A tryptophan on a helix, with a lysine about one turn further along, is the most distinctive residue of this site on an HD domain-containing protein from Chloroflexota. The binder is an antibody Fv. All structures and binding changes described here are computed predictions, and none was measured in a laboratory.

Target sequence: MLSEAEFALFLRFDRGERWHSYRVMRTLQEAGHGRLELLKAALLHDVGKTQSPLSVWDRSLIVVVKKLLPGKTAVWGNHTQPGWKRPFVVKAQHPEWGAQLAAAAGSSDLVVNLIRRHQDNLTAEDTSEEDELLHLLQWADDKN

Starting antibody: VH: EVTLKESGPALVKPTQTLTLTCTFSGFSLSRNTMVAGWIRQPPGKALEWLANIVYSDKKFYNPSLKNRLTISKDTSKNQVVLTMTNMDPVDTATYYCARIFVGAIAVWGQGTMVTVSS VL: DIQMTQSPSSLSASVGDRVTITCLASEDIDNDLAWYQQKPGKAPKLLIYAADKLYSGVPSRFSGSGSGTDYTLTISSLQPEDFATYYCQQYDKVPRTFGGGTKVEIK

Folding the sequences together gives this model.
Amino acid sequence: MLSEAEFALFLRFDRGERWHSYRVMRTLQEAGHGRLELLKAALLHDVGKTQSPLSVWDRSLIVVVKKLLPGKTAVWGNHTQPGWKRPFVVKAQHPEWGAQLAAAAGSSDLVVNLIRRHQDNLTAEDTSEEDELLHLLQWADDKN
Amino acid sequence: EVTLKESGPALVKPTQTLTLTCTFSGFSLSRNTMVAGWIRQPPGKALEWLANIVYSDKKFYNPSLKNRLTISKDTSKNQVVLTMTNMDPVDTATYYCARIFVGAIAVWGQGTMVTVSS
Amino acid sequence: DIQMTQSPSSLSASVGDRVTITCLASEDIDNDLAWYQQKPGKAPKLLIYAADKLYSGVPSRFSGSGSGTDYTLTISSLQPEDFATYYCQQYDKVPRTFGGGTKVEIK
Repeated sequence: MLSEAEFALFLRFDRGERWHSYRVMRTLQEAGHGRLELLKAALLHDVGKTQSPLSVWDRSLIVVVKKLLPGKTAVWGNHTQPGWKRPFVVKAQHPEWGAQLAAAAGSSDLVVNLIRRHQDNLTAEDTSEEDELLHLLQWADDKN
Repeated sequence: EVTLKESGPALVKPTQTLTLTCTFSGFSLSRNTMVAGWIRQPPGKALEWLANIVYSDKKFYNPSLKNRLTISKDTSKNQVVLTMTNMDPVDTATYYCARIFVGAIAVWGQGTMVTVSS
Repeated sequence: DIQMTQSPSSLSASVGDRVTITCLASEDIDNDLAWYQQKPGKAPKLLIYAADKLYSGVPSRFSGSGSGTDYTLTISSLQPEDFATYYCQQYDKVPRTFGGGTKVEIK
């Protein structure tokens, strides 16, 4: 399924992230959605996080701030020199980082776009084939 | 704009086989995200899911009716077909075809009333 | 099979009222829940999918909430066109199952 280069990206995940990404892919397969590009995107969608791994404390901080100060997470996520804002930068930017990693690994434009967009705020008005695949990816991710 | 239209007999005798056809307009059944299905509603009663078919030809059936139901698609005619064997008066209902969006029924056909009686 | 229990089975309300309809699943359905509106003689129409996501063209006065087994449809300010029967439906497991419906009538 994955190329050698794409598999090397997948192996960058820790065990928990590999299992999560595998479960996202399996959720899609069991629902009958076997499009290769979608399954690759499911396996690789969070790979950008491997460039700046987050601790349990970092992830807890993001959840608390997003709940209490949601406007701040967008502002803090847009920094180029993060310092203490690093967890928010990773949250906001890992889709683009993952897309760049997948493109460098030779993934198709559709795979790259699904990874780049996997946290976009889609609505039911977004009805292109790529948008529908993205809706499916987000659904499968949310269940895992 | 996606529209769905059911066609088939309005009256069926007990033990006969029902065949219903759903024609899609504005949406191609060849699309890699396609999921279609059938639901029925007996008069004055709740909705009952019958079957789904995915673009890949994977099929899901209501287990209580599994031995009686067959769902298929004809992508060249943009049609989904439901066959239900051994019809009984309790199967009298309005039958709807459906376009499924991420598991939910996004588009319903207008429905076709099927009466099962001698 | 997952049983979906809606309450109330019917209610009377006036234009402008806030209306709340509940749906209880017999087991966790992981937010794979839809809400439909059906008017007499018409096919149902999708309002909410994934428990809380508004479908295309649905007015913002409709909202969905809940998780696990407990789900709620809310109409913040009832309009004349909202008098209908409302159904919940789970799509987490086969068979897909519907609630018994809630009829919203003019008071």

Antibody residues carry H: for the heavy chain or L: for the light chain, and target residues have no prefix. Numbering runs sequentially along each chain. Each mutant is made from, and compared with, the reference, meaning the best design so far.

In the starting model, H:Arg31 and H:Arg99 form salt bridges with Glu132, which also hydrogen-bonds to H:Thr33. CDR-H2 lies along Glu30 to Gly32, while CDR-H3 covers His135, Leu136 and Trp139. On the light chain, CDR-L2 meets Ala124 and Glu125, and L:Asp30, L:Asp32 and L:Asp92 gather around Lys143.

Q: Is predicted complex formation favoured or disfavoured by H:V35S?

A: Neither; it is about the same, and the reference stays. H:Val35 in CDR-H1 only grazes His33, and the smaller serine makes no lasting contact, so little seems to be at stake. Elsewhere, L:Tyr49 gains packing and a hydrogen bond with Ala124, while H:Asn32 loses its hydrogen bond to Glu129.

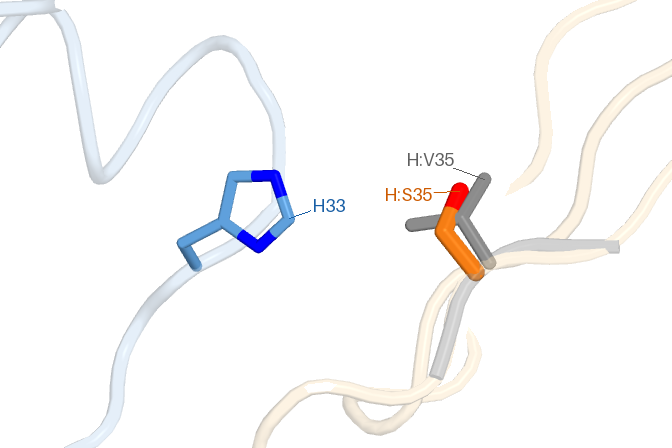
H:V35S beside His33, with the old side chain in gray, the new one in orange and the target in blue. Each close-up shows one of several predicted models, with close polar atoms joined by dashes; the discussion ignores those that don't recur across predictions.

Q: Does H:K58Y/L:S56Q raise predicted binding?

A: It doesn't; it lowers it sharply. In the reference, H:Lys58 in CDR-H2 hydrogen-bonds to the Glu30 backbone, and L:Ser56 in CDR-L2 rests on Ala124 and hydrogen-bonds to Glu125. The mutant cannot be placed reliably on the target. Bulkier side chains may disrupt those polar contacts, but neither replacement can be blamed separately.

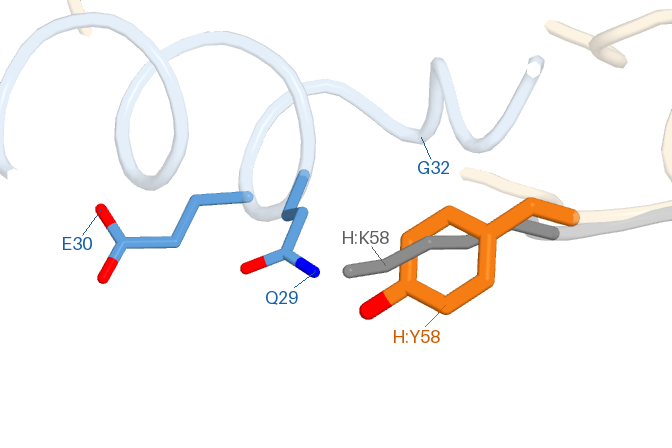
H:K58Y with the target's Gln29, Glu30 and Gly32.

Q: Is the L:Y49M/L:Y55E mutant likely to gain or lose affinity?

A: It is predicted to lose a great deal. L:Tyr55 in CDR-L2 lies against Ala124, and the framework residue L:Tyr49 brushes Thr123, Ala124 and His135. The mutant gives no trustworthy bound arrangement. Removing both rings may leave this target loop unsupported, and the new glutamate could be unwelcome near Glu125.

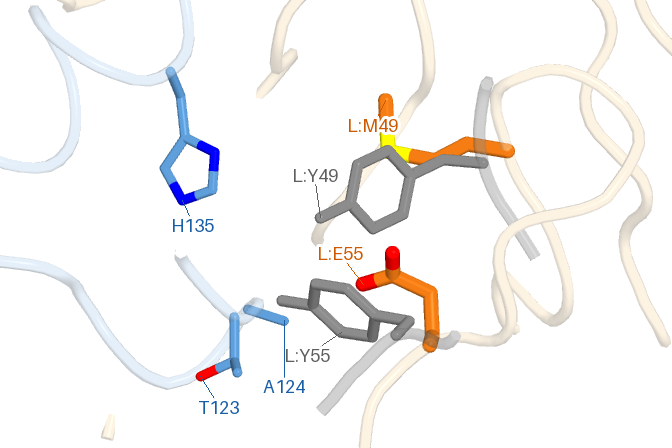
L:Y49M/L:Y55E with Thr123, Ala124 and His135.

Q: Does H:S56G reduce modelled binding to the target?

A: No, it increases it, and this mutant becomes the reference. H:Ser56 in CDR-H2 hydrogen-bonds to the Gly32 backbone, whereas glycine has no persistent contact. The contacts therefore do not explain the gain. Glycine allows backbone angles that other residues resist, which might let the loop settle more comfortably.

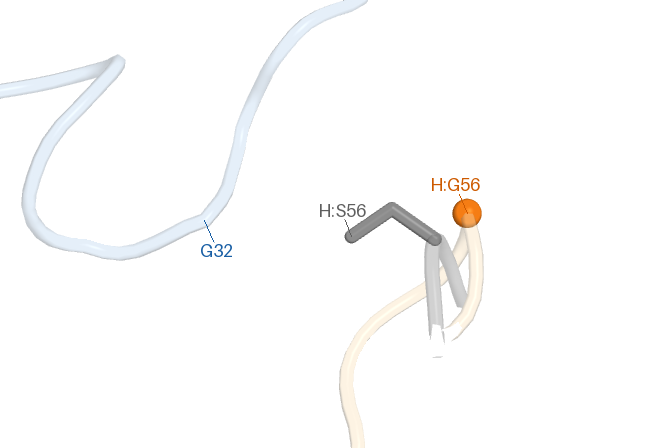
H:S56G next to the target's Gly32.

Q: Is complex formation predicted to be favoured or disfavoured by H:F101V?

A: Strongly disfavoured. H:Phe101 in CDR-H3 presses against His135, and with valine there the model finds no dependable way to seat the antibody. Valine is hydrophobic too, but short and branched, which suggests that the position needs the reach or flat face of a ring.

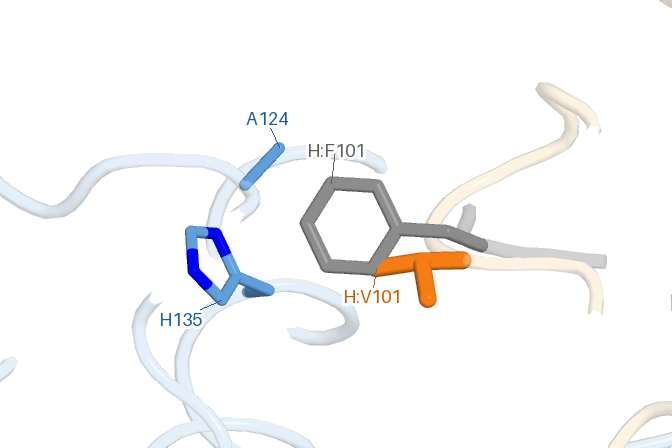
H:F101V with Ala124 and His135.

Q: Does H:F101W raise computed binding?

A: It doesn't; binding is flat, so the reference keeps phenylalanine. Tryptophan retains the His135 contact and extends to Ala124 and Glu132. In CDR-H2, H:Tyr55 gains packing and a hydrogen bond with Arg35, and H:Lys58 gains a bond to the Glu30 backbone. The larger ring seems to fit, but added contacts need not mean a better design.

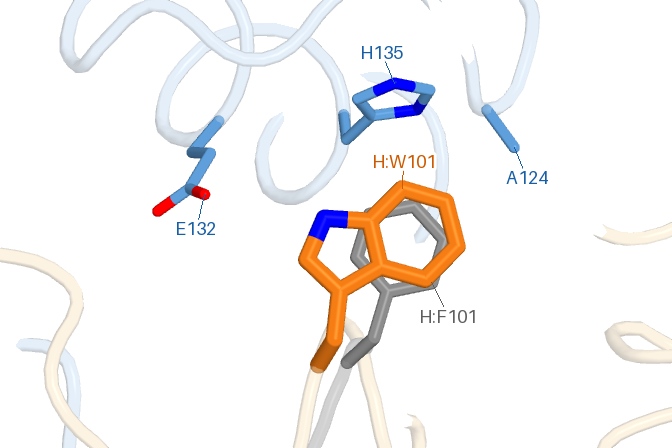
H:F101W among Ala124, Glu132 and His135.

Q: Should H:F27Y/L:Y55L be expected to gain or lose affinity?

A: It is expected to lose affinity. In CDR-H1, tyrosine turns the faint contact of H:Phe27 with Glu132 into packing and a hydrogen bond. However, L:Leu55 only skims Ala124 and Glu125, where L:Tyr55 sits against Ala124, and both H:Arg31 and H:Asn32 give up contacts with Glu129. The cost could come from the missing light-chain ring, a shifted CDR-H1, or both.

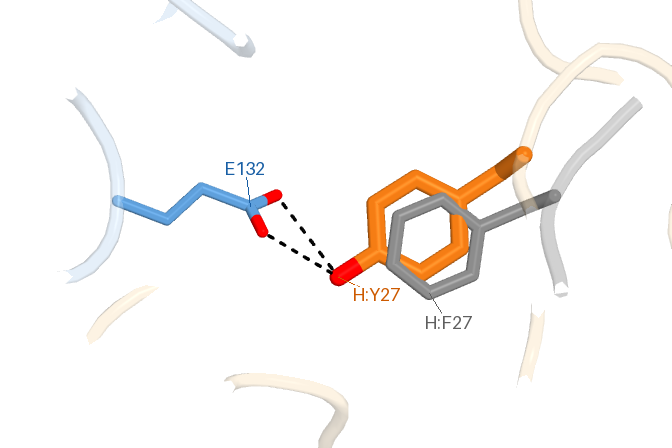
H:F27Y beside Glu132.

Q: Does L:K93R reduce predicted binding?

A: No, binding holds, and the reference is unchanged. Neither lysine nor arginine at this CDR-L3 position keeps in touch with the target. A replacement that preserves charge away from the contact surface presumably has little to alter.

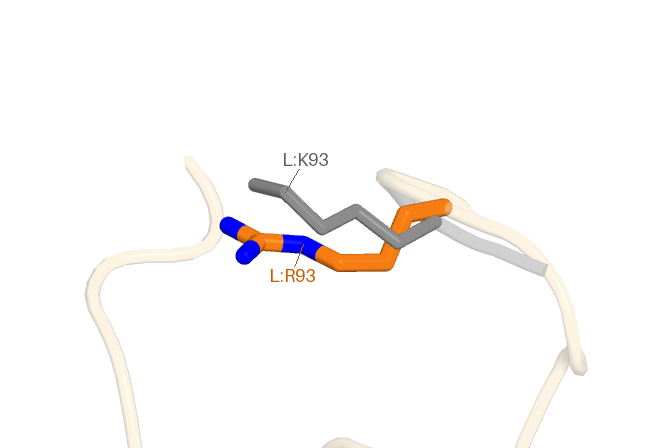
L:K93R, with no target residue near enough to be drawn.

Q: Does the model favour or disfavour complex formation with H:F101W/H:G103L?

A: It favours it, and both replacements enter the reference. H:Gly103 has no stable contact, but leucine lies against Trp139, which H:Val102 now releases. H:Trp101 again adds Ala124 and Glu132 to its His135 contact, and H:Phe60 picks up Gly32. Since H:F101W alone is neutral, the gain probably depends on leucine covering the broad indole face of Trp139, perhaps with help from H:Trp101.

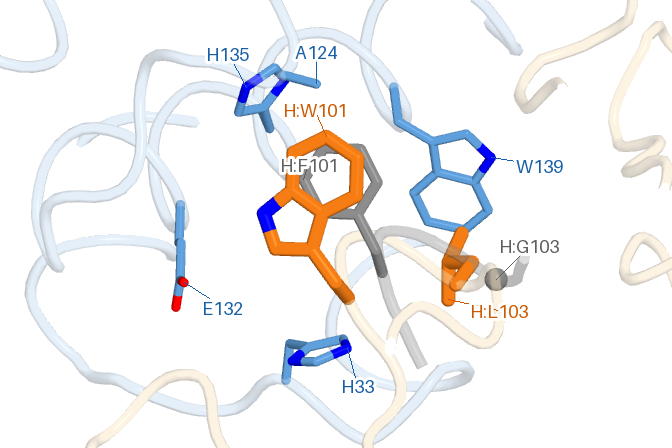
H:F101W/H:G103L with His33, Ala124, Glu132, His135 and Trp139.

Q: Is L:D32Q predicted to raise binding?

A: It isn't; it is predicted to lower it. L:Asp32 in CDR-L1 hydrogen-bonds to Trp139 and forms a salt bridge with Lys143. Glutamine keeps the hydrogen bond but, being neutral, loses the bridge, and H:Phe60 also slips off Gly32. The negative charge appears to matter here.

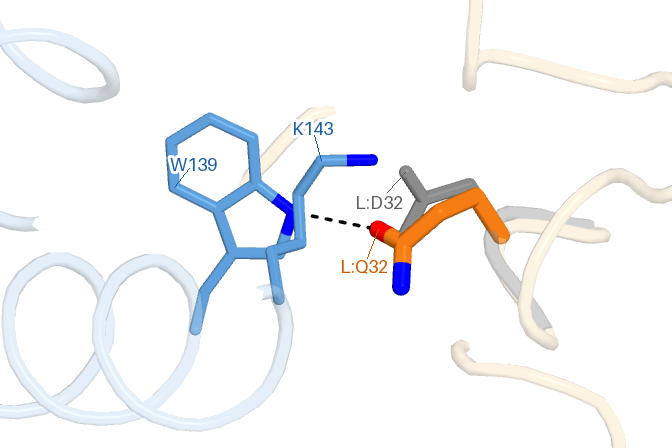
L:D32Q with Trp139 and Lys143.

Q: Is the H:V35E mutant likely to gain or lose affinity in the model?

A: It is likely to gain, and it becomes the reference. Where valine hardly reaches His33, glutamate hydrogen-bonds to it. Serine brought no benefit at this position in the starting design, so polarity alone seems insufficient. The side chain probably has to be long enough to bring an acceptor to the histidine ring.

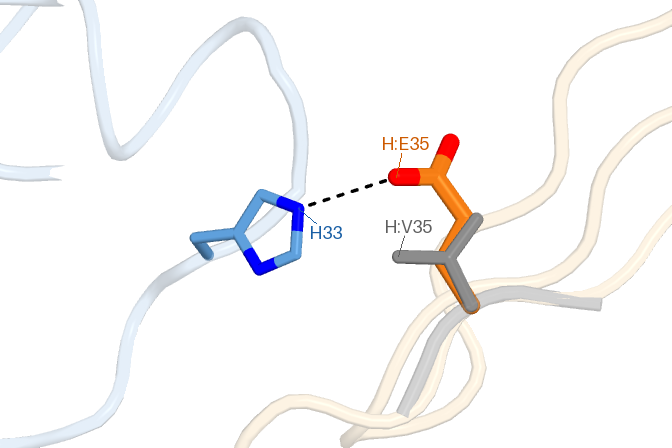
H:V35E beside His33.

Q: Does L:D92Q reduce computed binding?

A: No, binding holds, and the reference keeps its aspartate. The salt bridge from L:Asp92 in CDR-L3 to Lys143 dwindles to a glancing contact, while the L:Asp30 backbone gains a hydrogen bond to that lysine. With L:Asp30 and L:Asp32 still present, Lys143 may have partners enough.

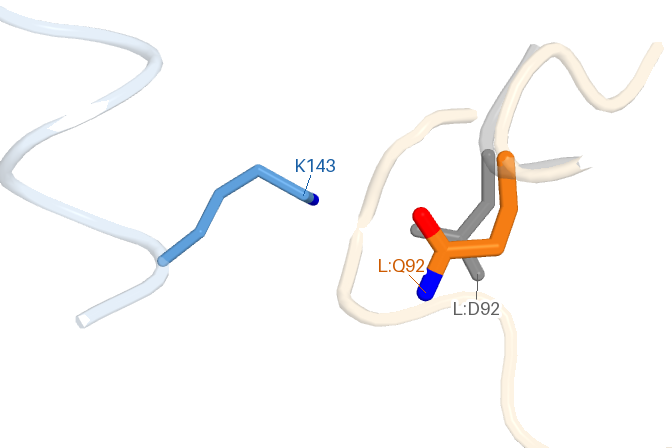
L:D92Q near Lys143.

Q: Is modelled complex formation favoured or disfavoured by H:N32A/H:W101F?

A: Neither; it is essentially unaffected, and the reference stands. Alanine in CDR-H1 loses the side-chain hydrogen bond of H:Asn32 to Glu129 but keeps the backbone bond and the packing against Arg35. Phenylalanine lets go of Glu132 while holding Ala124 and His135. Meanwhile H:Thr33 gains Leu136 and H:Val102 regains Trp139. Unless the replacements offset each other, either ring seems to serve at H:101.

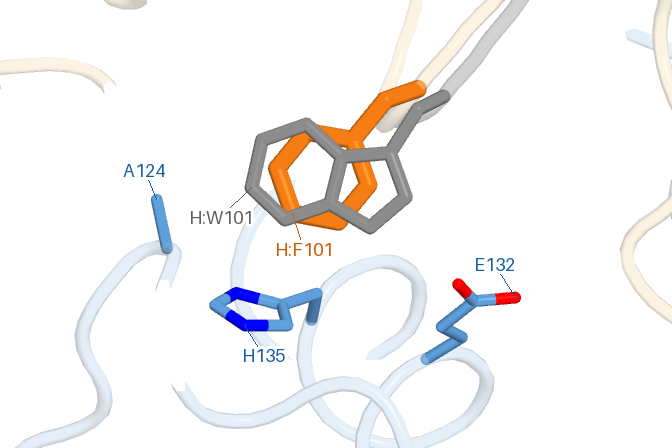
H:W101F with Ala124, Glu132 and His135.

Q: Does L:Y49M on its own raise predicted binding?

A: It doesn't; it lowers it. In the current reference, L:Tyr49 leans on Ala124 and hydrogen-bonds to its backbone. Methionine, with neither ring nor hydroxyl, maintains no contact. A framework residue can thus belong to the interface, and this replacement may also account for part of the earlier loss with L:Y49M/L:Y55E.

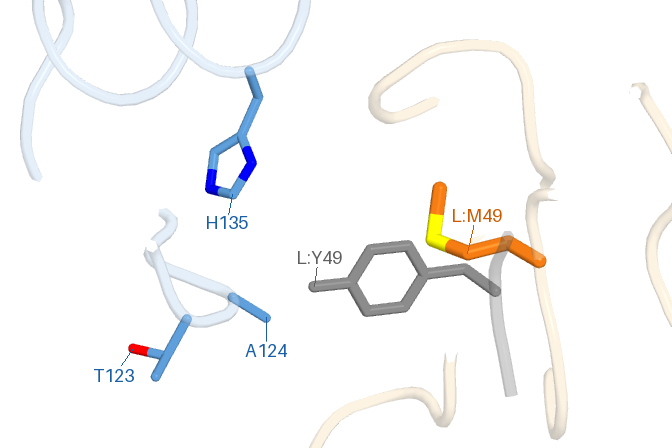
L:Y49M with Thr123, Ala124 and His135.

Q: Is the L:D30S mutant expected to gain or lose affinity?

A: Likely neither; predicted affinity holds, and the replacement is not kept. L:Asp30 in CDR-L1 forms a salt bridge with Lys143, which serine scarcely reaches. Like L:Asp92, and unlike L:Asp32, it appears dispensable while the other aspartates remain. Salt bridges to the same lysine need not be equally valuable.

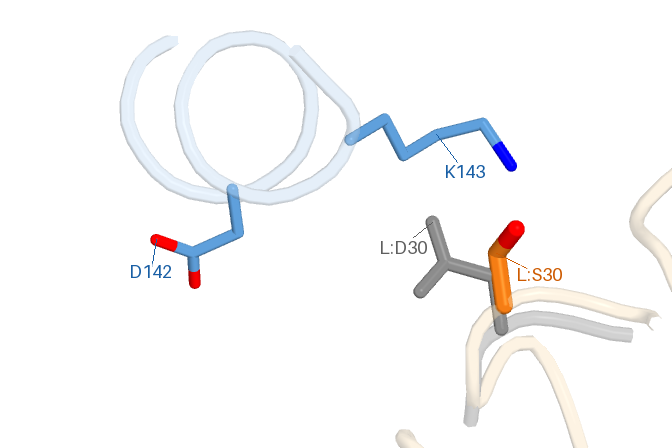
L:D30S with Asp142 and Lys143.

Q: Does L:D32P/L:Y49I reduce modelled binding?

A: Yes, severely. In the reference, L:Asp32 engages Trp139 and Lys143, and L:Tyr49 holds Ala124. No credible complex emerges for the mutant, so its contacts are unknown. Each position has already proved sensitive alone, and proline may also distort CDR-L1, but the share of each replacement cannot be told.

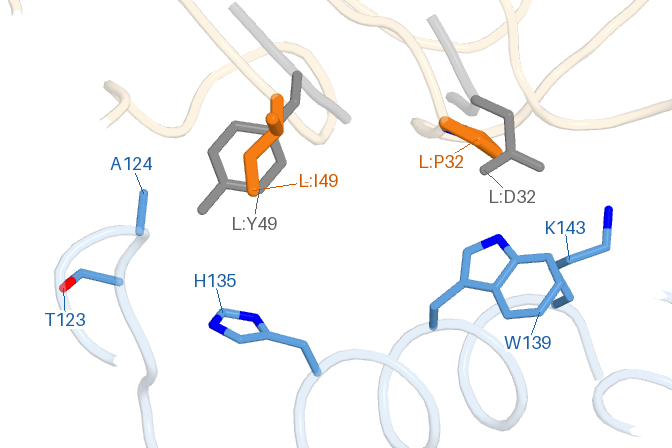
L:D32P/L:Y49I with Thr123, Ala124, His135, Trp139 and Lys143.

Q: Is predicted complex formation favoured or disfavoured by H:N32P/H:Y55Q?

A: Neither; it stays about level, and the reference is retained. Proline gives up the hydrogen bonds of H:Asn32 to Glu129 but nestles against both Glu129 and Arg35, and H:Thr33 gains Leu136. In CDR-H2, H:Tyr55 merely brushes Gly32, and glutamine is similarly loose near Gly32, Gly34 and Arg35. Packing may make up for the lost bonds, and both positions look tolerant.

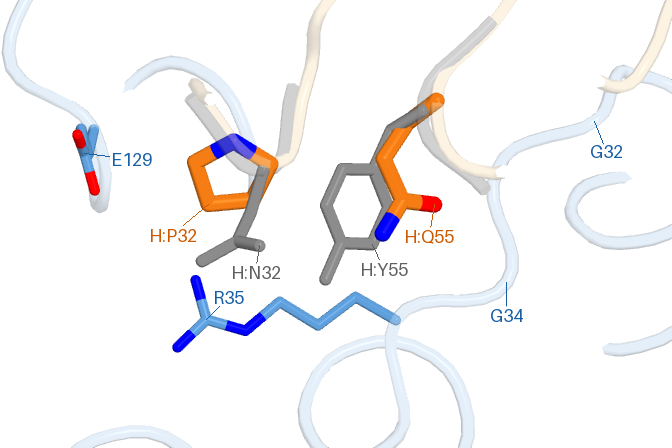
H:N32P/H:Y55Q with Gly32, Gly34, Arg35 and Glu129.

The best design of the series is H:V35E/H:S56G/H:F101W/H:G103L. It is predicted to bind far better than the start, with moderate confidence in its modelled interface.

Final antibody: VH: EVTLKESGPALVKPTQTLTLTCTFSGFSLSRNTMEAGWIRQPPGKALEWLANIVYGDKKFYNPSLKNRLTISKDTSKNQVVLTMTNMDPVDTATYYCARIWVLAIAVWGQGTMVTVSS VL: DIQMTQSPSSLSASVGDRVTITCLASEDIDNDLAWYQQKPGKAPKLLIYAADKLYSGVPSRFSGSGSGTDYTLTISSLQPEDFATYYCQQYDKVPRTFGGGTKVEIK

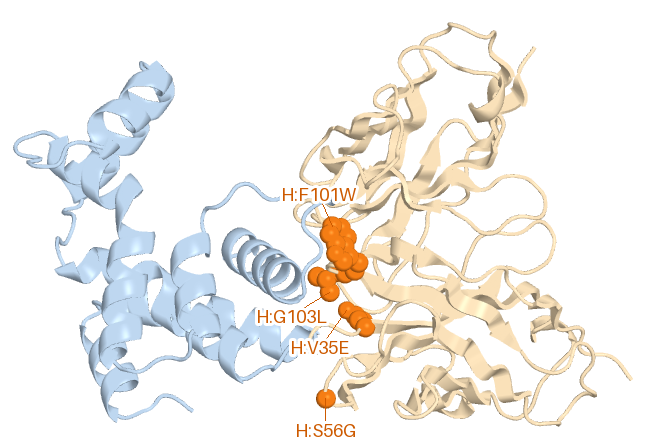
The whole final complex, with the target in pale blue, the antibody in pale orange and the side chains that differ from the start as orange spheres.

Against this target, the predictions favour hydrophobic cover for the helix bearing His135 and Trp139: an aromatic ring at H:101, either phenylalanine or tryptophan, and leucine at H:103. Around that patch they favour an aspartate at L:32 that serves both Trp139 and Lys143, a glutamate at H:35 that reaches His33, and a tyrosine at L:49 for Ala124. Tyrosine at L:55 probably helps too, though it is only ever replaced alongside another residue. Glycine is preferred at H:56, for reasons the contacts do not show. H:Arg31, H:Thr33 and H:Arg99 hold Glu132 in both the starting and final models, but no mutant tests them.

The predictions tolerate change at H:32, H:55 and L:93, and the loss of either L:Asp30 or L:Asp92 alone. They argue against shrinking H:101 to valine, neutralising L:Asp32, removing the tyrosines beside Ala124, or combining tyrosine at H:58 with glutamine at L:56.